# Supplementary note: single and paired mutations in a nanobody against ferrous iron transport protein A

## The starting design and how it sat

The target was ferrous iron transport protein A from a Lentisphaerota bacterium, a small protein of the bacterial iron-uptake machinery; the sequence used may be one domain of it.

Target sequence: MEKVLTGSEMTLADLPIGMKAVIVGMTDAMRGRKKFADAGMVAGTELAMEGHAPFGSLLRVRVMDSSLTLHKNDGANILVKAY

The binder was a nanobody of 126 residues, numbered sequentially along the chain rather than by an antibody scheme.

Starting binder sequence: QVQLQESGGGLVQAGGSLRLSCAASGNIDNIRAMGWYRQAPGKERELVASITSGGDTEYADSVKGRFTISRDNAKNTVYLQMNSLKPEDTAVYYCAALVLLYRTPDGGSELYREYWGQGTQVTVSS

Computed backbone of the complex, before any changes:
């Protein structure tokens, strides 16, 4: 099992449940950047990974007081640094 | 913004029935799914039942055959009919709604905002 160290850069899709991270950026393949930014997902935003759907493609994250659900493909294009 | 109001919780004896209601108001046009989650003391919140805007339903294995989720589109309300209640069904039940913010036609990119009610207590005595 890989351990996730503080300060590690990874994708949101790889962030373990219960961990917090800060968004550092998005890859060039990211679609819908404006919609994600409007929802608060921009560089510098802190988030917490709340769960994965066992049979789905969705990630559940908390951004401040908002709960967002996004596709794992989107999470693979969002770069975060665990803290 | 979407607001969710739960009602119908309470105390019931094992074997009894309850019907929970959750009324949605506000910007409801983009609600893609609504459902019920529950959290018992010391346990994680778990899905109980969900229903999509298209009418597709999903149930936790532990409640299949006993609980039925339904929706009244005219009232923007979902219901959870809970029959044959057991003490292990004791929990705070939360209504949740997924509001679509972004989706590509191929479904490969999706973003939703989750809205939650404040919860209603269901207690099943033996």

Structures and binding outcomes alike were computed, the outcomes by scoring modelled interfaces; nothing here was measured.

In the starting model, the long CDR3 did most of the work. Binder Y102 lay against target R31, G32, K35 and F36 and hydrogen-bonded to the backbone of G32. Binder T104 also touched R31, and D106 formed a salt bridge with it. Further along the loop, S109 hydrogen-bonded to target D74, and L111 rested on F36. Binder E110, Y112 and E114 made backbone-to-backbone hydrogen bonds with target strand residues H71, T69 and S67 respectively. E114 also formed a salt bridge with target R60, while R113 reached S66 and L68.

Each design below was compared with the incumbent, the best design so far. Its mutations were carried forward only if it was predicted to bind better.

## A33I

Binding of the binder after A33I was predicted to be better than that of the incumbent, and the mutation was carried forward. Binder residue 33 is in CDR1, where alanine had no steady contact with the target. Isoleucine lay against target F55, probably because its larger hydrophobic side chain could reach that aromatic ring. Elsewhere in the binder, E58 gained contact with F55, and L98 and E114 with T69.

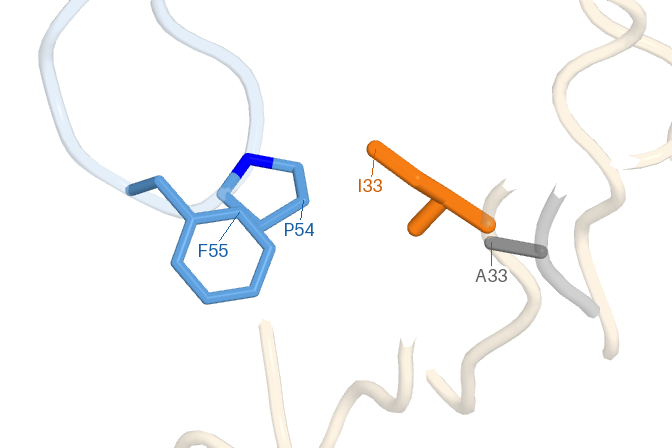
Close-up of A33I, with the old side chain in gray, the new one in orange and target residues P54 and F55 in blue. Throughout, dashed lines are the polar contacts of just the one model drawn; the discussion ignores those that don't recur across predictions.

## L111F

L111F in the binder was predicted to weaken binding to the target by a large margin, so the incumbent stayed. In CDR3, L111 had rested on target F36. The model could not place the phenylalanine with confidence, so its contacts cannot be read. Both side chains are hydrophobic; the larger, flat ring may simply have fitted this spot poorly.

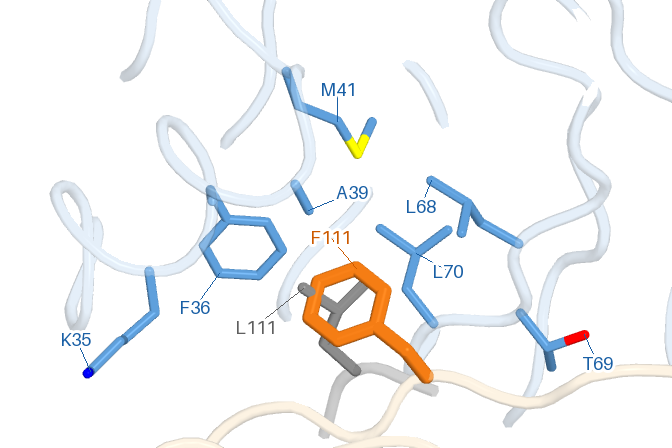
Close-up of L111F with target residues K35, F36, A39, M41, L68, T69 and L70.

## S109T

For variant S109T, the predicted target affinity was much lower than the incumbent's. Binder S109, in CDR3, was hydrogen-bonded to target D74. Threonine kept that bond and added contact with D74 and F36. Meanwhile, binder Y102 lost its contacts with target R31 and F36 and its hydrogen bond to the backbone of G32, while binder Y37 gained contact with P54. The extra bulk of threonine may have disturbed Y102, at a cost greater than the local gain.

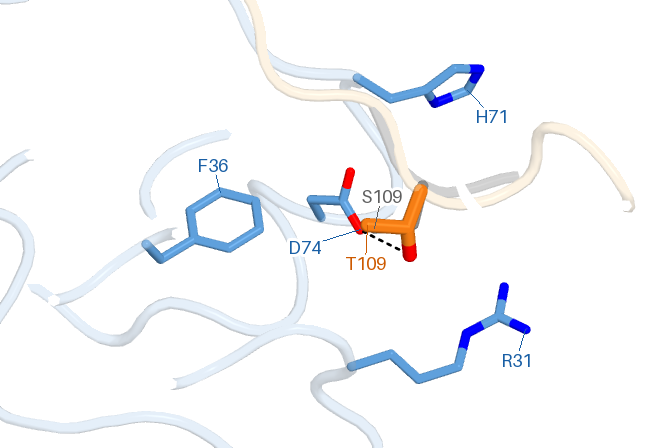
Close-up of S109T with target residues R31, F36, H71 and D74.

## L101Y with Y112P

Binding of the binder after L101Y and Y112P together was predicted to be far worse than that of the incumbent. Both positions are in CDR3. Binder L101 had only light contact with target K35, A39 and L68, whereas Y112 lay against L58 and T69 and paired with T69 through the backbone. Neither replacement had a reliable modelled position. Proline is rigid and lacks tyrosine's aromatic ring, which may have hurt, but this design could not separate the two mutations.

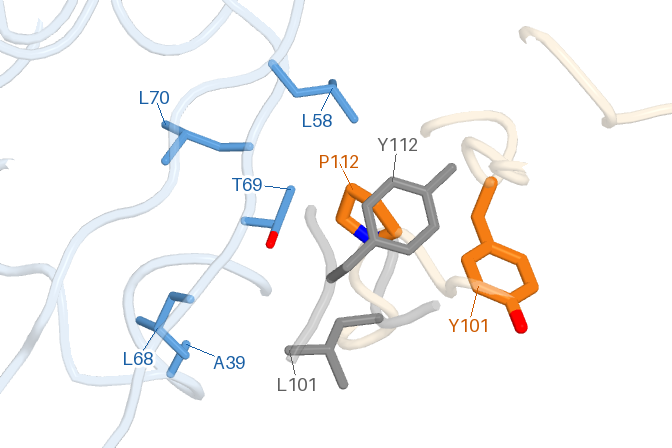
Close-up of L101Y and Y112P with target residues A39, L58, L68, T69 and L70.

## D106E

D106E in the binder was predicted to weaken binding to the target. The CDR3 aspartate had formed a salt bridge with target R31. Glutamate, with the same charge, only grazed that arginine, and neighbouring binder T104 lost its contact with R31 too. Since charge was unchanged, the longer side chain is the likelier reason for the loss.

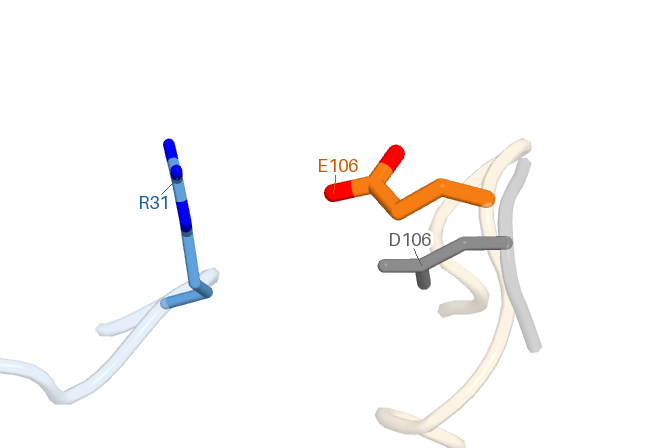
Close-up of D106E with target residue R31.

## L101Y

For variant L101Y, tested alone, the predicted target affinity was lower than the incumbent's. Binder L101 touched target K35, A39 and L68 only lightly. Tyrosine was no more firmly held, brushing K35, D38 and A39, and binder R113 lost its contact with L68. The larger aromatic side chain apparently found no firm partner here. The loss was smaller than when L101Y was paired with Y112P.

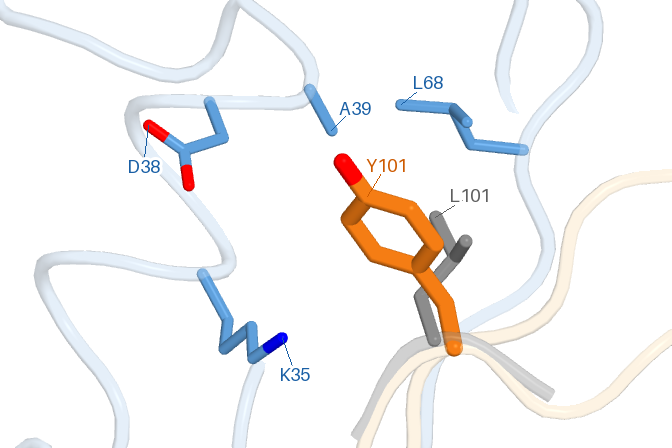
Close-up of L101Y with target residues K35, D38, A39 and L68.

## L98I

Binding of the binder after L98I was predicted to be far worse than that of the incumbent. Binder L98, at the start of CDR3, had rested on target T69. The isoleucine could not be positioned with confidence. The two side chains are alike in size and hydrophobicity and differ mainly in branching, so the contacts do not explain so large a drop.

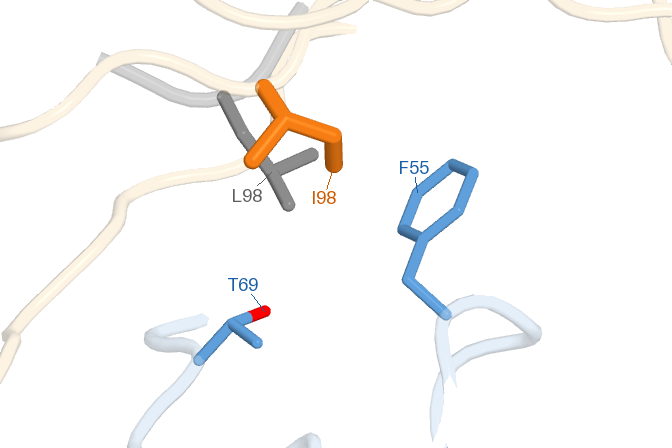
Close-up of L98I with target residues F55 and T69.

## G108A

G108A in the binder was predicted to leave binding to the target about as it was, and the incumbent was retained. G108 sits in CDR3, where its backbone hydrogen-bonded to target N73. Alanine kept that bond, and binder S50 gained contact with F55. Because the interaction came from the backbone, a small added methyl group plausibly mattered little.

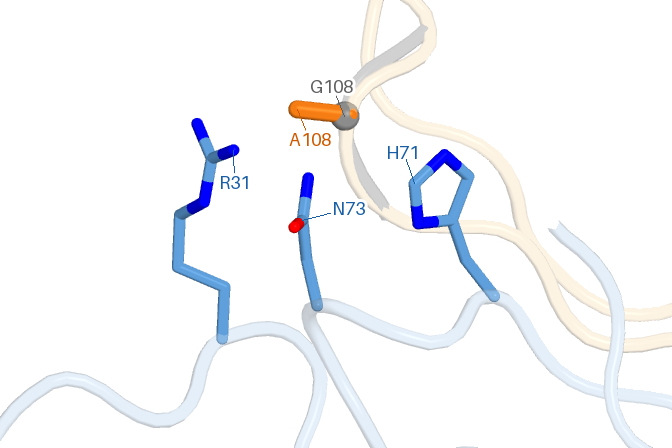
Close-up of G108A with target residues R31, H71 and N73.

## S50P with L111T

For the variant carrying S50P and L111T, the predicted target affinity was much lower than the incumbent's. Binder S50, in CDR2, had touched target P54, and L111, in CDR3, had rested on F36. Neither new side chain was confidently placed. Threonine is smaller and more polar than leucine, so it may have suited F36 less well, but the loss cannot be assigned to either mutation.

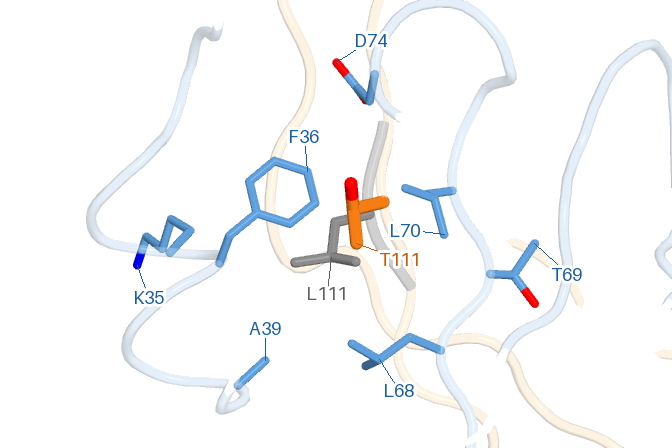
Close-up of L111T with target residues K35, F36, A39, L68, T69, L70 and D74.

## Y112I

Binding of the binder after Y112I was predicted to be far worse than that of the incumbent. Binder Y112 had lain against target L58 and T69 while pairing with T69 through the backbone. Isoleucine kept the backbone pairing but neither side-chain contact. Binder I33 also lost F55, and L47 and S50 both lost P54. New contacts, from L111 to L68 and from R113 to the backbone of A39, did not make up for this. Loss of the broad aromatic side chain is a plausible cause.

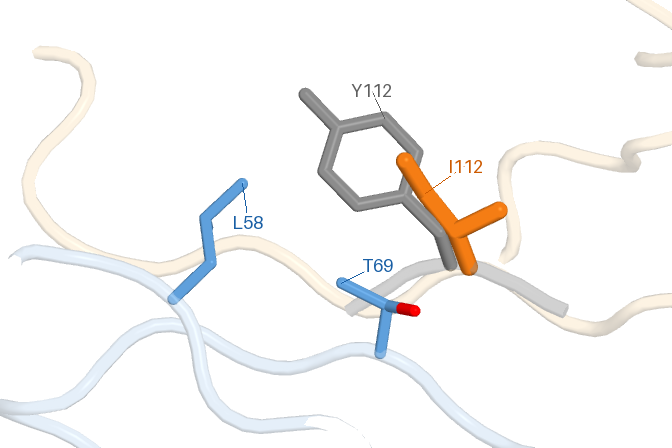
Close-up of Y112I with target residues L58 and T69.

## Y112L

Y112L in the binder was predicted to weaken binding to the target, though less severely than Y112I. Leucine kept both the backbone pairing and the side-chain contact with target T69, but not the contact with L58. Binder E110 lost contact with H71 and E114 with T69, while S50 gained F55. Leucine seems to have been a partial substitute, still without the reach of tyrosine's ring.

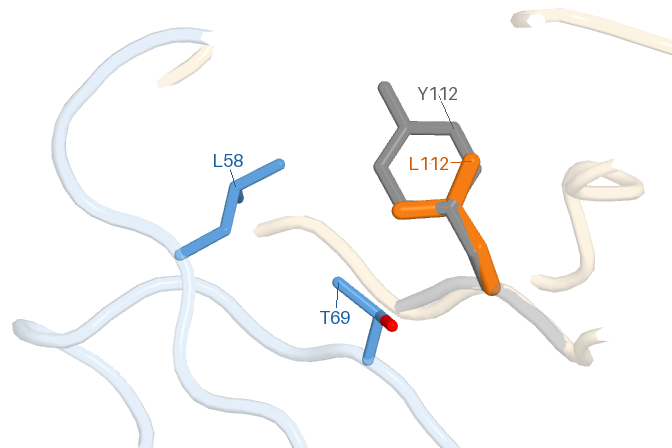
Close-up of Y112L with target residues L58 and T69.

## Y102Q with D106S

For the variant carrying Y102Q and D106S, the predicted target affinity was much lower than the incumbent's. Binder Y102 had covered target R31, G32, K35 and F36 and hydrogen-bonded to the backbone of G32; D106 had held R31 by a salt bridge. Neither replacement was modelled reliably. The pair removed an aromatic ring and a negative charge from the surroundings of a positively charged arginine, a likely joint cause that leaves their separate shares unknown.

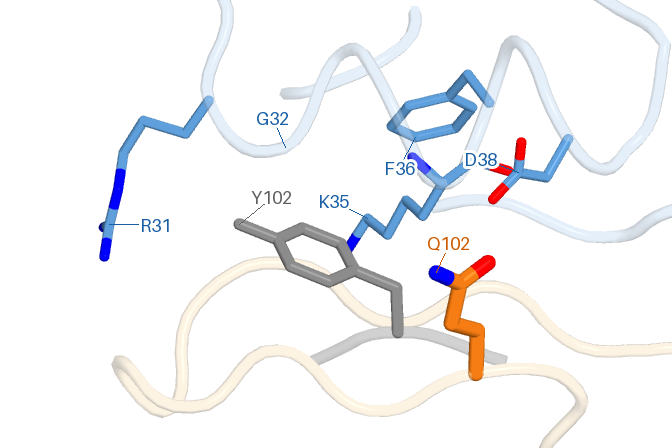
Close-up of Y102Q with target residues R31, G32, K35, F36 and D38.

## S109H

Binding of the binder after S109H was predicted to be worse than that of the incumbent. Histidine kept the hydrogen bond to target D74 and added contact with D74 and R31. However, binder D106 lost its salt bridge with R31, and T104 its contact there. The backbone of G108 gained a hydrogen bond to H71, and S50 gained contact with F55. The bulkier ring may have displaced the better partners of R31.

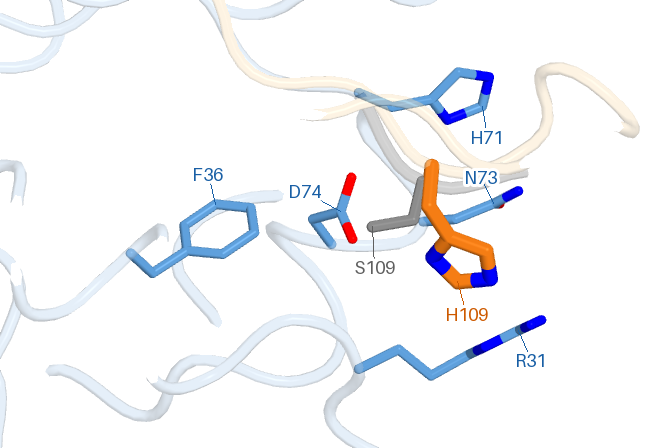
Close-up of S109H with target residues R31, F36, H71, N73 and D74.

## E114Q

E114Q in the binder was predicted to strengthen binding to the target, and it was carried forward alongside A33I. In late CDR3, E114 had formed a salt bridge with target R60 and touched R60, S67, L68 and T69. Glutamine gave up the salt bridge and the contacts with R60, L68 and T69, but kept its hydrogen bond to T69 and its backbone pairing and contact with S67. Binder W116 gained a hydrogen bond to S67. The contacts do not clearly explain the gain; an uncharged side chain of similar size may be less costly to bury.

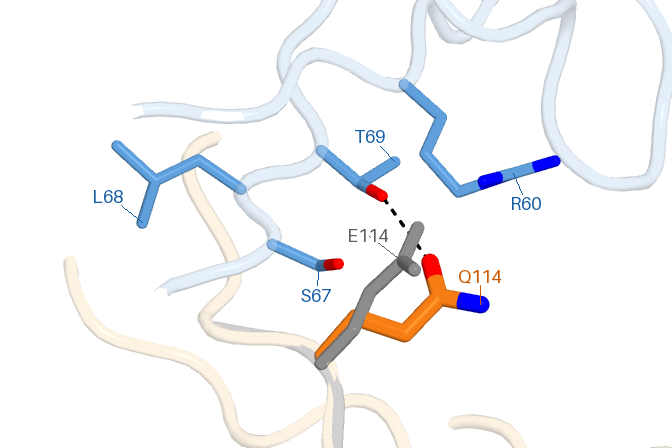
Close-up of E114Q with target residues R60, S67, L68 and T69.

## E110F

For variant E110F, the predicted target affinity was lower than the incumbent's. Binder E110, in CDR3, paired with target H71 through the backbone, touched its side chain and made a backbone hydrogen bond to D74. Phenylalanine kept all of these and added contact with L58 and L70. Yet binder I33 lost F55, and L47 and S50 lost P54. The bulky ring may have gained local contact at the expense of the CDR1 and CDR2 side.

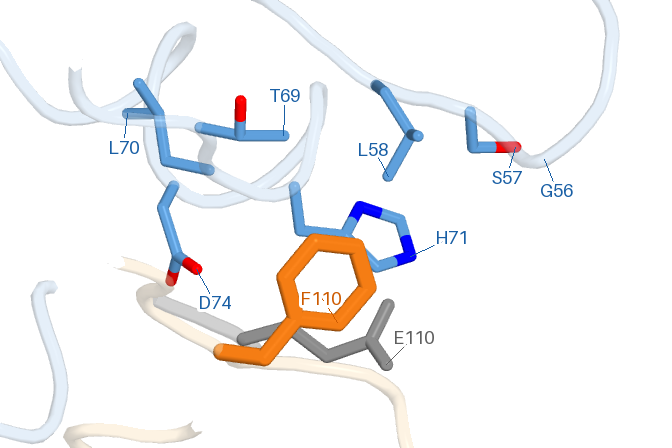
Close-up of E110F with target residues G56, S57, L58, T69, L70, H71 and D74.

## T57I

Binding of the binder after T57I was predicted to be on par with that of the incumbent, which was kept. T57, in CDR2, only skimmed target F55, and isoleucine did the same. Binder Y112 lost its contact with L58. A position with so little contact plausibly has little influence, even when its side chain becomes more hydrophobic.

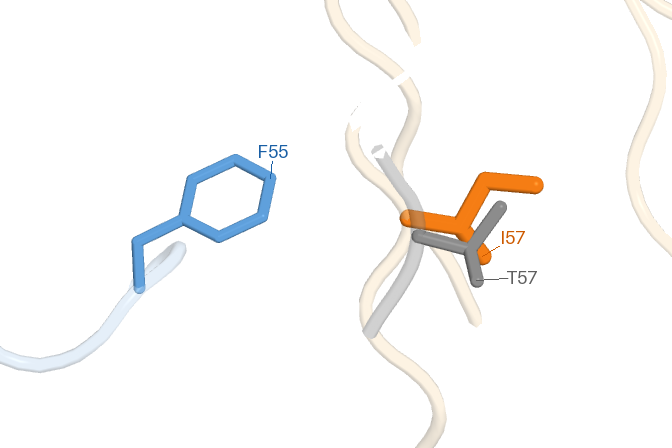
Close-up of T57I with target residue F55.

## N30R with L98N

N30R and L98N together in the binder were predicted to strengthen binding to the target, and both were carried forward. In CDR1, neither N30 nor its arginine replacement had a steady target contact. In CDR3, L98 had rested on target T69, whereas asparagine hydrogen-bonded to it, a polar match for a polar residue. Binder I33 gained P54 and L47 gained A53, while S50 and E58 lost P54 and Q114 lost its hydrogen bond to T69. The separate contributions of the two mutations remain unknown.

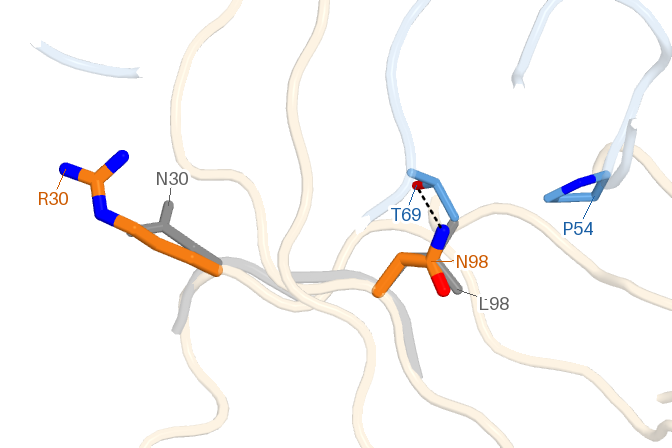
Close-up of N30R and L98N with target residues P54 and T69.

## S50E with L101G

For the variant carrying S50E and L101G, the predicted target affinity was much lower than the incumbent's. In CDR2, glutamate kept serine's contact with target F55. In CDR3, glycine gave up leucine's light touch on K35 and A39. Binder I33 lost P54 and F55, and L47 lost A53. Binder Y102 gained D38 and A39, and the backbone of S109 gained a hydrogen bond to K35. Placing a charge beside hydrophobic F55 may have been unfavorable, but the mutations were not tested apart.

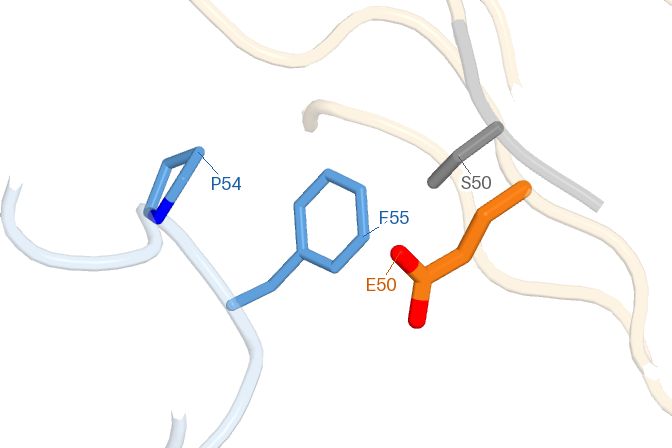
Close-up of S50E with target residues P54 and F55.

## S109R

Binding of the binder after S109R was predicted to be worse than that of the incumbent. Arginine replaced serine's hydrogen bond to target D74 with a salt bridge, touched N73 and D74, and hydrogen-bonded to the backbone of A29. The backbone of G108 also gained a hydrogen bond to H71. But the new positive charge sat close to target R31, and repulsion between them may have outweighed these gains.

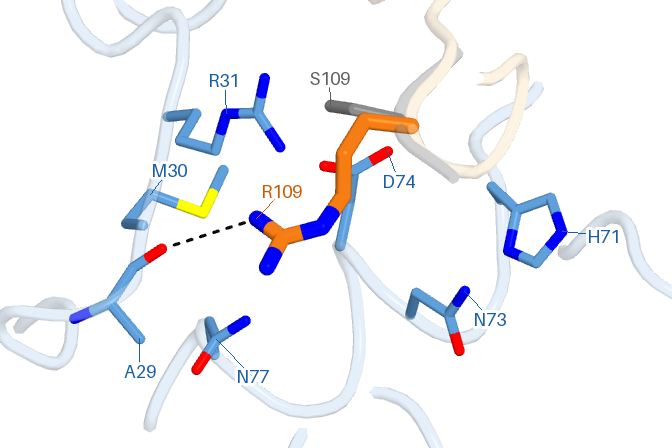
Close-up of S109R with target residues A29, M30, R31, H71, N73, D74 and N77.

## The best design

The best design carried N30R, A33I, L98N and E114Q, and was predicted to bind far better than the starting design.

Final binder sequence: QVQLQESGGGLVQAGGSLRLSCAASGNIDRIRIMGWYRQAPGKERELVASITSGGDTEYADSVKGRFTISRDNAKNTVYLQMNSLKPEDTAVYYCAANVLLYRTPDGGSELYRQYWGQGTQVTVSS

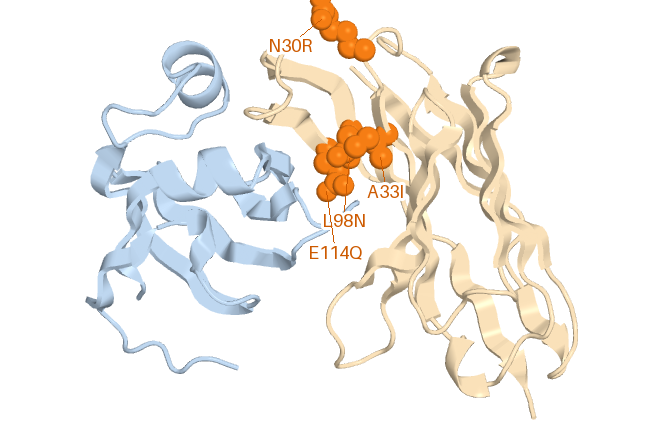
The whole final complex, with the target in pale blue, the binder in pale orange and the side chains that differ from the start as orange spheres.

## What this target wants from a binder

The predictions favor a CDR3 that runs along target strand residues S66 to H71 while gripping R31 and F36. The backbone pairings of binder positions 110, 112 and 114 were kept in the best design, but they were not sufficient: Y112I retained its own pairing and was still predicted to be far worse.

Around target R31, an aspartate at binder position 106 is favored over the longer glutamate. Tyrosine at 102 has broad contacts, but it was replaced only together with D106, so its own value is unproven. At 109, serine is favored: threonine, histidine and arginine all kept a polar or charged link to target D74, yet all were predicted to be worse. Bulk there, and positive charge near R31, are best avoided.

Leucine at 111 is favored over phenylalanine against target F36; threonine also did poorly, though only alongside S50P. At 112, tyrosine is favored over leucine and isoleucine, and proline failed only in a pair. At 110, glutamate is favored over phenylalanine despite the latter's added contacts. At 114, uncharged glutamine is favored over glutamate, even without the salt bridge to target R60.

Near target P54 and F55, a hydrophobic isoleucine at binder position 33 is favored over alanine. Position 50 remains unresolved, because proline and glutamate were each tested with a second mutation. At 98, isoleucine was predicted to be much worse than leucine, while asparagine came out well only in company with N30R. Tyrosine at 101 is disfavored, and glycine there was never isolated. Positions 57 and 108 tolerated the small changes tried.

Overall, the predictions favor side chains that fit their local partner without disturbing their neighbours. Extra contacts at one position did not reliably mean better predicted binding.